# Fitting an antibody to an acidic helix and a strand edge of Prp

This site on the bacterial ribosomal processing cysteine protease Prp posed a mixed chemical problem. A helix presented acidic side chains beside hydrophobic ones, while the adjoining loop and strand exposed backbone groups. An antibody Fv had to cover the nonpolar surface while compensating polar groups for the water they lost.

Target sequence: MTRVVYKKNHGHYFECTGHSNYDQNGKDLVCAAVSTLCCTLANSLMEKGIEPIAYEDGAVVIRTSEEDLETSTIFHTVMIGFDCLAEQYGDYIEIF

Starting Fv: VH: QVQLVQSGAELKKPGSSVKVSCKASGYTPSVLSINWVKQAPGQGLEWIGRIWIRFGYTHYNQDFKDKATLTVDKSTNTAYMELSSLRSEDTAVYYCARIYNNGFADWGQGTLVTVSS VL: DIQMTQSPSTLSASVGDRVTITCKASENIGNPLSWYQQKPGKAPKLLIYGASTLQTGVPSRFSGSGSGTDFTLTISSLQPDDFATYYCGQATPLPATFGQGTKVEVK

The two are predicted to dock like this:
């Protein structure tokens, strides 16, 4: 089960952690989509000088006090992706 | 479990408007969007539109674009549908529902809107 | 828009019968087809998602099959609680669309 947390309060907090269930039917698709979304988020923010707290297998954690439009747009775009994914694959990914 | 609780039945005159609410509660995981579905008496199901709770983003069925307006109060997890310029053909039960695994897994109890001359 | 066409519109059956309802999409939608049960005065209830996956709490006598354009709901041995109207529906792509319904009634 992949767990995603996103909070907007005096900046942005994002956390993606997960232990996938070994149900073969959705495993590869969800893992690929989650990895792509996390990679897109982390690298887009690092290009702006925002370093993740964690960026490793099984954990991506990002906290920033930046509230500028560009930073907020990056989070919004990626979170739309996670929202869409969670609606399709609710058995494999949850958003908190 | 996710629960969707809708506002009560409405009796309206032609030309008026009505606003139906749908409150999402008791959730784990999050309710991400609220969809609205019309069922006229003795008829099937017709999708009206969807609103994403996080950012208020909307998608409308073209047939309802000039009839329905969807809004959300993120602080209370409450979605609203306003129907304008009511006519007799707007008499129906209106459901809110949420998608889980590409299916409408959770439904509100329905709100009967009756438009009578 | 994707049109969903169900067959039959009405079906008379007895307890114990095997019931089969079909749903045809106007174009290929892959696997994300859902089946719903609705009783008078009640909201629809999701039975099957992803064409063939049973929703939690749904009896195992219900099953779904198909992909692409042609989908089937089967009730292996009809029970008294199963007399209802059944809908197929898809929610990807938008607009979400439903079949016209199949009423399963007492023979």
């Amino acid at each position: 089960m992949t767990r995603v947390v996103y909070k907007k309060n005096h900046g942005h907090y994002f956390e993606c952690t997960g232990h996938s269930n070994y149900d073969q039917n959705g495993k590869d698709l969800v893992c690929a989509a989650v990895s792509t979304l996390c990679c897109t988020l982390a690298n887009s923010l690092m290009e702006k000088g925002i370093e993740p707290i964690a960026y490793e297998d099984g954990a991506v954690v990002i906290r920033t006090s930046e509230e500028d439009l560009e930073t907020s747009t990056i989070f919004h775009t990626v979170m739309i992706g996670f929202d869409c994914l969670a609606e399709q694959y609710g058995d494999y990914i949850e958003i908190f | 479990q996710v629960q969707l609780v809708q506002s009560g039945a409405e009796l309206k005159k032609p030309g008026s408007s009505v606003k139906v609410s749908c409150k999402a509660s008791g959730y784990t995981p999050s309710v991400l969007s609220i969809n609205w579905v019309k069922q006229a008496p003795g008829q099937g199901l017709e999708w009206i539109g969807r609103i994403w709770i996080r950012f208020g983003y909307t998608h409308y069925n073209q047939d309802f674009k000039d009839k329905a307006t969807l809004t959300v109060d993120k602080s209370t997890n409450t979605a609203y549908m306003e129907l304008s310029s009511l006519r007799s053909e707007d008499t129906a039960v209106y459901y809110c529902a949420r998608i889980y695994n590409n299916g409408f897994a959770d439904w509100g109890q329905g709100t009967l809107v009756t438009v009578s001359s | 828009d994707i049109q969903m066409t169900q067959s039959p519109s009405t079906l008379s059956a007895s307890v114990g019968d095997r019931v089969t309802i079909t749903c045809k999409a106007s174009e290929n939608i892959g696997n994300p087809l859902s089946w719903y049960q609705q009783k008078p005065g009640k909201a629809p209830k999701l039975l099957i998602y992803g064409a063939s996956t049973l929703q939690t709490g749904v009896p195992s006598r219900f099953s779904g099959s198909g992909s692409g354009t042609d989908f089937t709901l089967t009730i292996s041995s009809l029970q008294p609680d199963d007399f209802a109207t059944y809908y197929c529906g898809q929610a990807t792509p938008l607009p979400a669309t439903f079949g016209q319904g199949t009423k399963v009634e007492v023979k």

All structures, and all gains, losses and neutral effects, were computational estimates rather than measurements. Binder residues are marked HC (heavy chain) or LC (light chain), and unmarked residues belong to the target. Numbering runs sequentially along each chain, not by an antibody scheme. Each candidate was compared with the parent sequence, the best design up to that point.

## The hydrophobic end of the helix

The first candidate carried HC F55L in CDR-H2, where the phenylalanine had rested against the target's H76, M79 and I80. It ranked worse. Leucine still reached H76 and I80, but both it and neighbouring HC R54 lacked contact with M79. The smaller side chain probably covered this patch less fully than a flat ring.

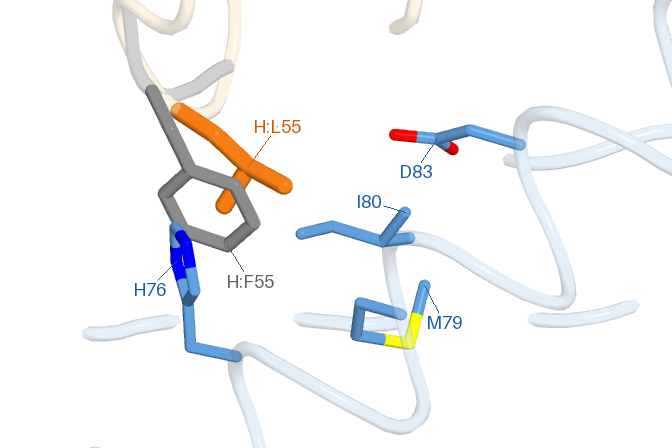
HC F55L near H76, M79, I80 and D83, with the old side chain gray, the new one orange and target residues blue. These views use one predicted model apiece and draw its polar contacts as dashes; the text follows the consensus of the predictions, so the two can differ.

HC F55H replaced the same ring and came with LC N31R, at a CDR-L1 position with no steady target contact. The predicted effect was strongly negative. The model could not place the antibody reliably, so contacts offered no explanation, although a polar histidine plausibly suited the patch poorly.

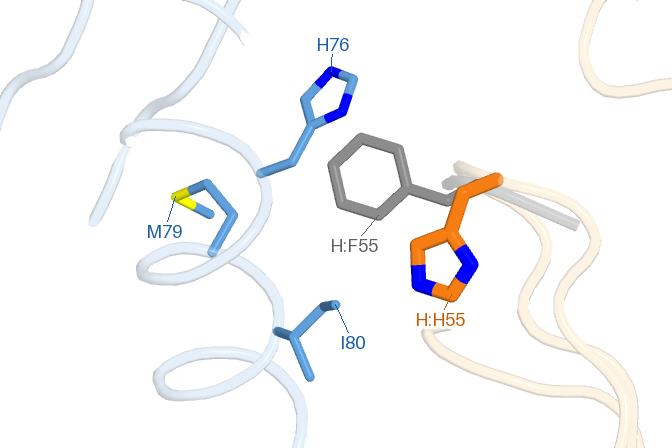
HC F55H overlaid on the parent pose, beside H76, M79 and I80.

## Around the target's E87

HC S33F/N102S altered two partners of E87. The CDR-H1 serine had hydrogen-bonded to it, while the CDR-H3 asparagine had bonded to it backbone to backbone and leaned on Q88. This candidate was a far poorer predicted binder, with no dependable pose. Phenylalanine may have crowded the glutamate, but neither change was tested alone.

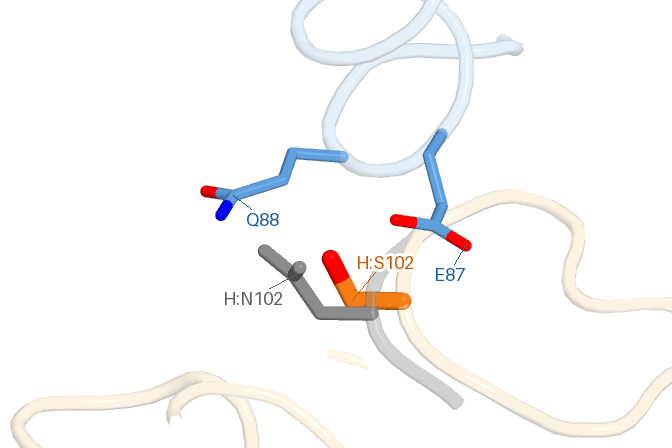
HC N102S with the target's E87 and Q88.

In HC F55V/I99E, valine replaced the ring covering H76, M79 and I80, and glutamate replaced a CDR-H3 isoleucine lying against E87. The pair was predicted to destabilize the complex greatly, and the binding geometry was uncertain. Lost hydrophobic coverage and repulsion between carboxylates were both plausible causes.

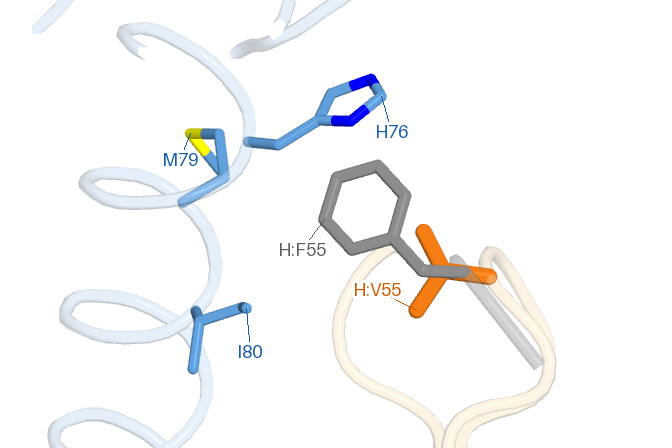
HC F55V superimposed on the parent pose, near H76, M79 and I80.

HC R50F exchanged a CDR-H2 arginine that had formed a salt bridge with E87. The modelled interface deteriorated. Phenylalanine found no steady partner, and HC R54 lost contact with M79. In this parent, the cost could have come from the missing charge pair or from accommodating a rigid ring.

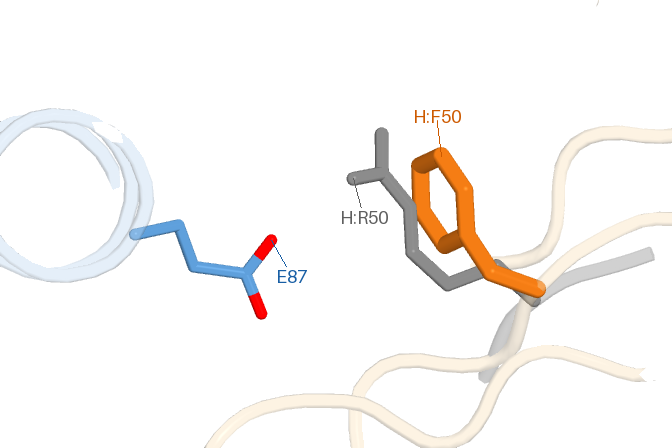
HC R50F beside the target's E87.

HC P29A/L32I/S33H/I99V combined three CDR-H1 changes with one in CDR-H3. The proline had touched E94, and the leucine D83, A86 and E87; the serine had hydrogen-bonded to E87, and the isoleucine had lain against it. The candidate ranked better and became the parent sequence.

Alanine now met F96, the new isoleucine touched D83 and E87, and valine stayed against E87. Histidine both hydrogen-bonded to E87 and rested on it, perhaps covering the acid while still satisfying it. Nearby, HC W52 left E87, gaining contact with I80 and a hydrogen bond to D83, and HC Y57 bonded to H76. No single change could be credited.

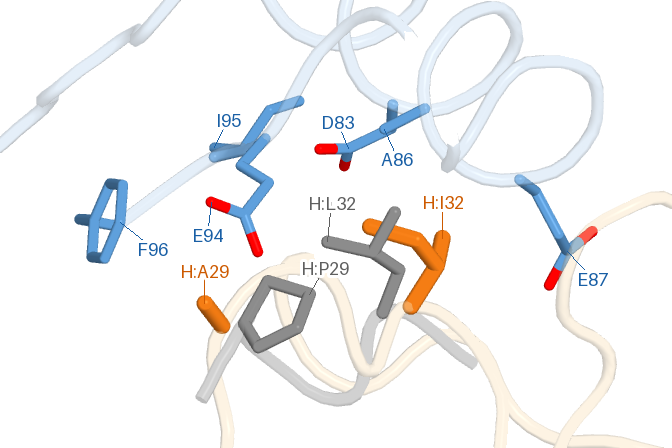
HC L32I and HC P29A with D83, A86, E87, E94, I95 and F96.

## CDR-H2 beside the target's H76

HC F55H was next tried alone, again replacing the ring on H76, M79 and I80. The predicted effect was strongly negative, and no reliable pose emerged. Aromatic character alone was apparently insufficient, since histidine is smaller than phenylalanine and costlier to strip of water.

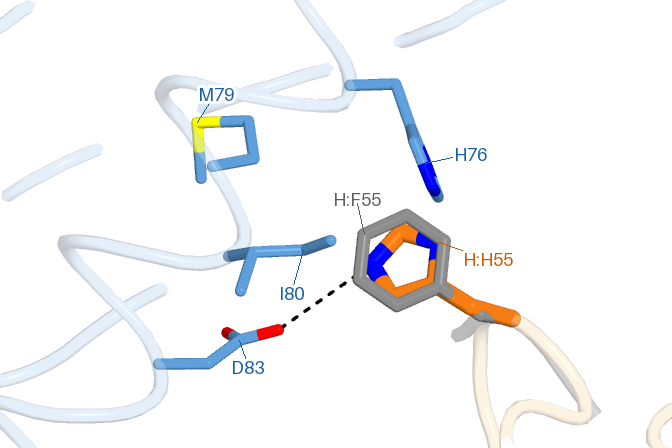
HC F55H with H76, M79, I80 and D83.

HC Y57T shortened a CDR-H2 side chain that had touched and hydrogen-bonded to H76. The change was predicted to stabilize the complex and was carried forward. Threonine made no steady target contact, so the contacts did not explain the gain. A hydrogen bond in a model was not necessarily worth preserving.

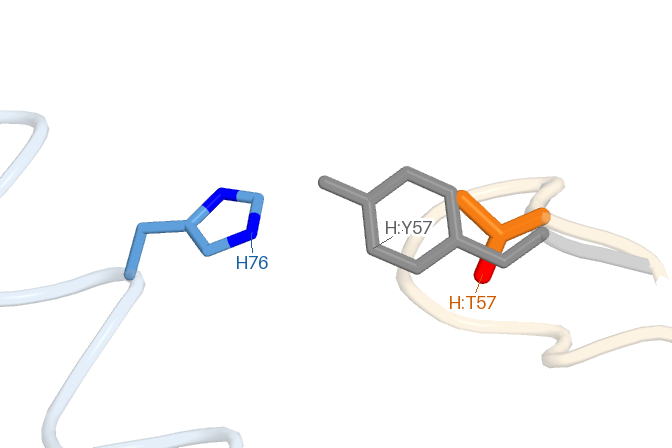
HC Y57T beside the target's H76.

## The strand edge and the helix

HC Y27H changed a CDR-H1 tyrosine that, in this parent, had hydrogen-bonded to E94 and lain across E94 and F96. The candidate ranked far worse. Histidine kept the E94 interactions but missed F96, HC S30 lost its hydrogen bonds to the I95 backbone, and HC R54 left M79. The larger ring probably helped hold the loop against the strand.

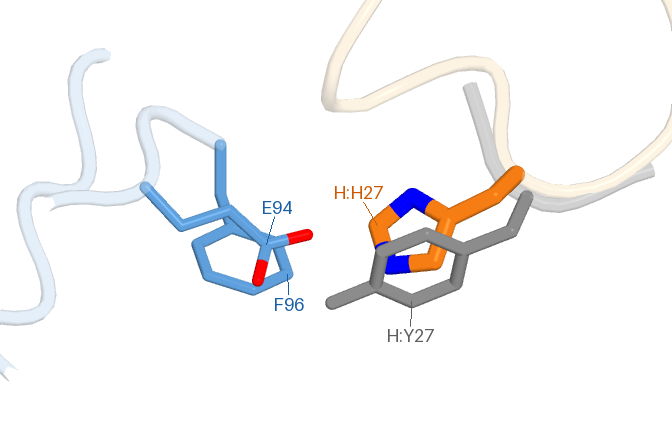
HC Y27H with E94 and F96.

HC T28S/S30R/F55K/N102D spanned the site. The threonine had lacked a steady partner, the serine had bonded to the I95 backbone, the phenylalanine had covered H76 and I80, and the asparagine had engaged E87 and Q88. The result was a much poorer predicted binder that could not be positioned with confidence. Charge on the hydrophobic patch and an acid near E87 were among the possible causes.

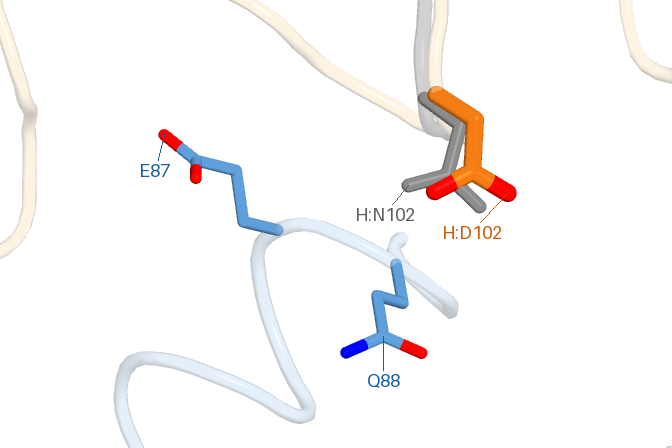
HC N102D laid onto the parent pose, near E87 and Q88.

HC F55Y added a hydroxyl to the ring contacting H76 and I80. The modelled interface deteriorated. Tyrosine retained both contacts and even hydrogen-bonded to the H76 backbone, but that bond may not have repaid the cost of fitting a polar group there.

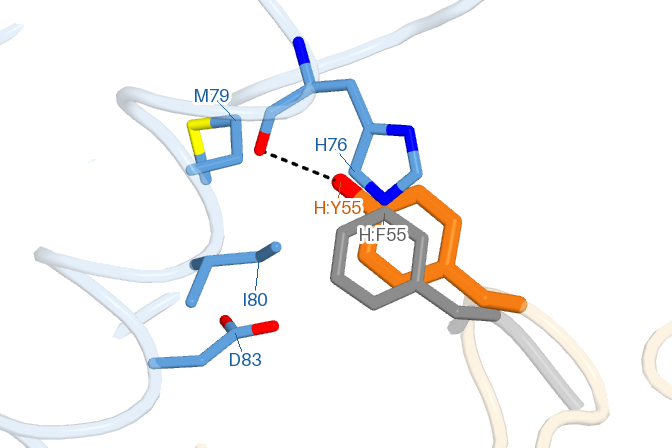
HC F55Y with H76, M79, I80 and D83.

HC R50S removed an arginine that by now only grazed E87. The predicted effect was essentially neutral, and the parent sequence was retained. Serine made no steady contact, while HC H33 gained a backbone hydrogen bond to E87. With its salt bridge already gone, the arginine appeared dispensable.

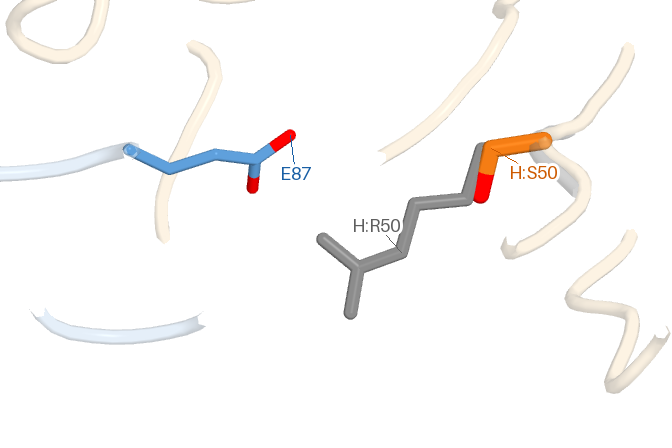
HC R50S beside the target's E87.

## The target's G90 loop and D83

HC Y27R/Y100M replaced the tyrosine on E94 and F96, along with a CDR-H3 tyrosine that had touched G90 and bonded to its backbone. The pair was predicted to destabilize the complex severely and gave no trustworthy pose. Loss of the ring at HC position 27 was a reasonable suspect, given the earlier histidine result.

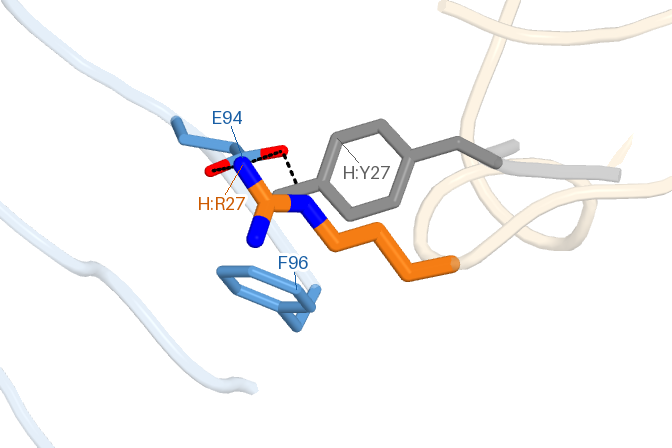
HC Y27R with E94 and F96.

HC W52R/Y100L replaced that same G90 partner, along with the CDR-H2 tryptophan that had touched I80 and hydrogen-bonded to D83. The modelled interface improved, and both changes entered the parent sequence. Arginine kept the I80 contact and formed a salt bridge with D83. Leucine only brushed A86, E87 and G90, and HC H33 no longer rested on E87. Arginine's hydrocarbon stem and charged tip plausibly suited this boundary between nonpolar and acidic surface, although its contribution was not isolated.

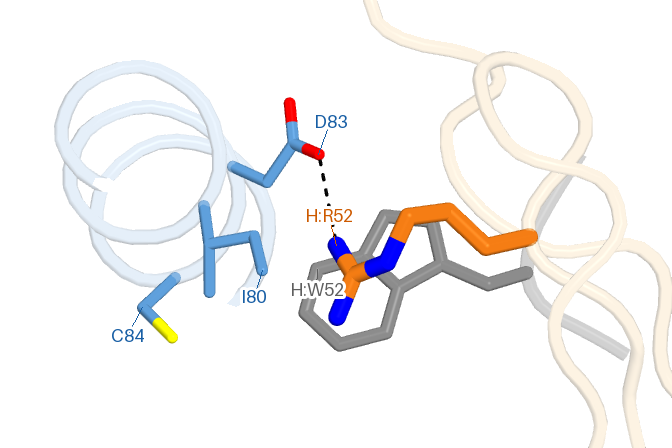
HC W52R with I80, D83 and C84.

## CDR-H1 along the target's I95

HC S30R changed the serine whose backbone and hydroxyl had both bonded to the I95 backbone. It ranked far worse. Arginine preserved the bond between backbones and reached F96, but the side-chain bond vanished and HC Y27 lost its hold on E94 and F96. The long side chain probably displaced that tyrosine.

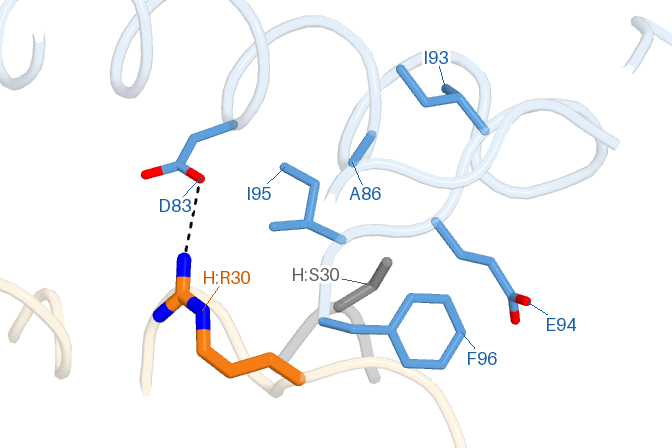
HC S30R with D83, A86, I93, E94, I95 and F96.

HC S30A/N101D removed the same hydroxyl and altered a CDR-H3 asparagine that had hydrogen-bonded to D91 and the backbones of E87 and G90. The predicted effect was strongly negative, leaving the pose unresolved. Both changes removed hydrogen-bond donors, and aspartate may also have repelled D91.

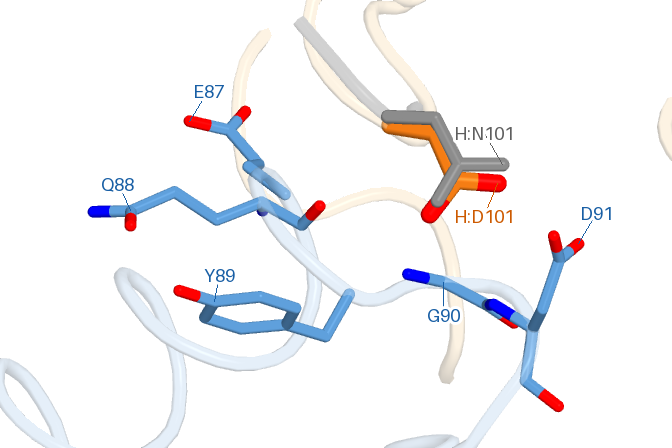
HC N101D overlaid on the parent pose, with E87, Q88, Y89, G90 and D91.

HC Y27T/S30D/R52H/F55Y changed the tyrosine on E94 and F96, the serine on I95, the arginine on I80 and D83, and the phenylalanine on H76 and I80. The modelled interface deteriorated sharply. Threonine had no steady contact, and aspartate bonded to the I95 backbone but sat near the like-charged E94. Histidine offered D83 a hydrogen bond in place of the salt bridge, the new tyrosine missed I80, and HC R54 left M79. Together these costs probably outweighed the new G90 contacts from HC L100 and HC N101.

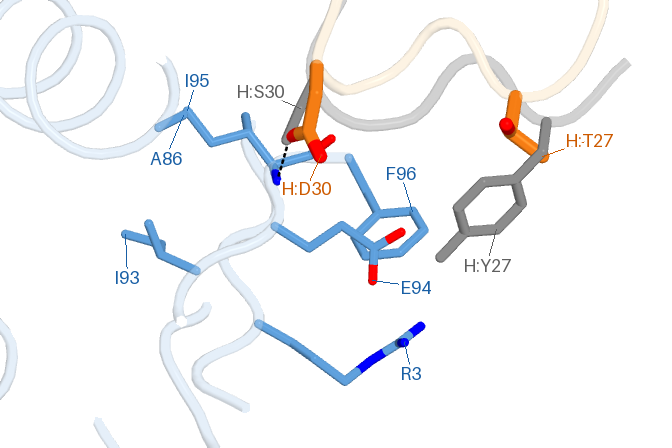
HC S30D and HC Y27T with R3, A86, I93, E94, I95 and F96.

## The whole interface

The best design carried HC P29A/L32I/S33H/W52R/Y57T/I99V/Y100L and an unchanged LC. It was a far better predicted binder than the starting Fv, with a confidently modelled interface.

Final Fv: VH: QVQLVQSGAELKKPGSSVKVSCKASGYTASVIHINWVKQAPGQGLEWIGRIRIRFGTTHYNQDFKDKATLTVDKSTNTAYMELSSLRSEDTAVYYCARVLNNGFADWGQGTLVTVSS VL: DIQMTQSPSTLSASVGDRVTITCKASENIGNPLSWYQQKPGKAPKLLIYGASTLQTGVPSRFSGSGSGTDFTLTISSLQPDDFATYYCGQATPLPATFGQGTKVEVK

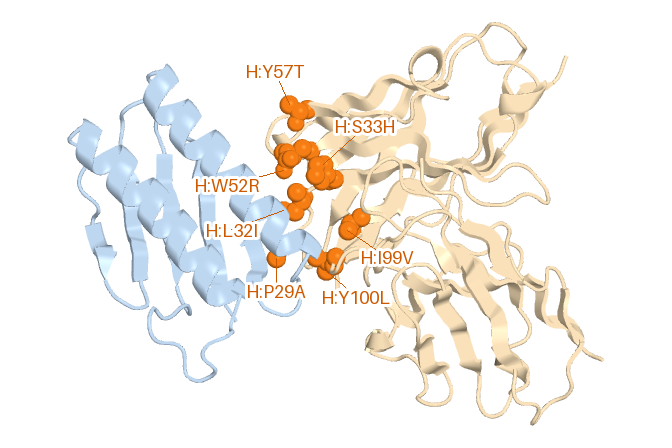
The final complex, with the target pale blue, the binder pale orange and side chains that differ from the start as orange spheres.

Along the target's strand, the predictions favored HC Y27 over E94 and F96, with the small hydroxyl side chain of HC S30 bonding to the I95 backbone. On the helix, they favored the nonpolar ring of HC F55 against H76 and I80. The best model also paired HC R52 and HC R54 with D83, and surrounded E87 with hydrogen-bonding HC H33 and aliphatic HC I32 and HC V99. HC N101, HC N102 and LC Y49 supplied neutral polar partners from E87 to D91, though none of these residues around the acids was tested individually.

The predictions disfavored smaller or more polar residues at HC position 55, loss of the tyrosine at HC position 27, and bulk at HC position 30. Every combination that introduced an acid near the target's carboxylates also ranked far worse. HC positions 50 and 57, by contrast, tolerated small side chains that made no steady contact.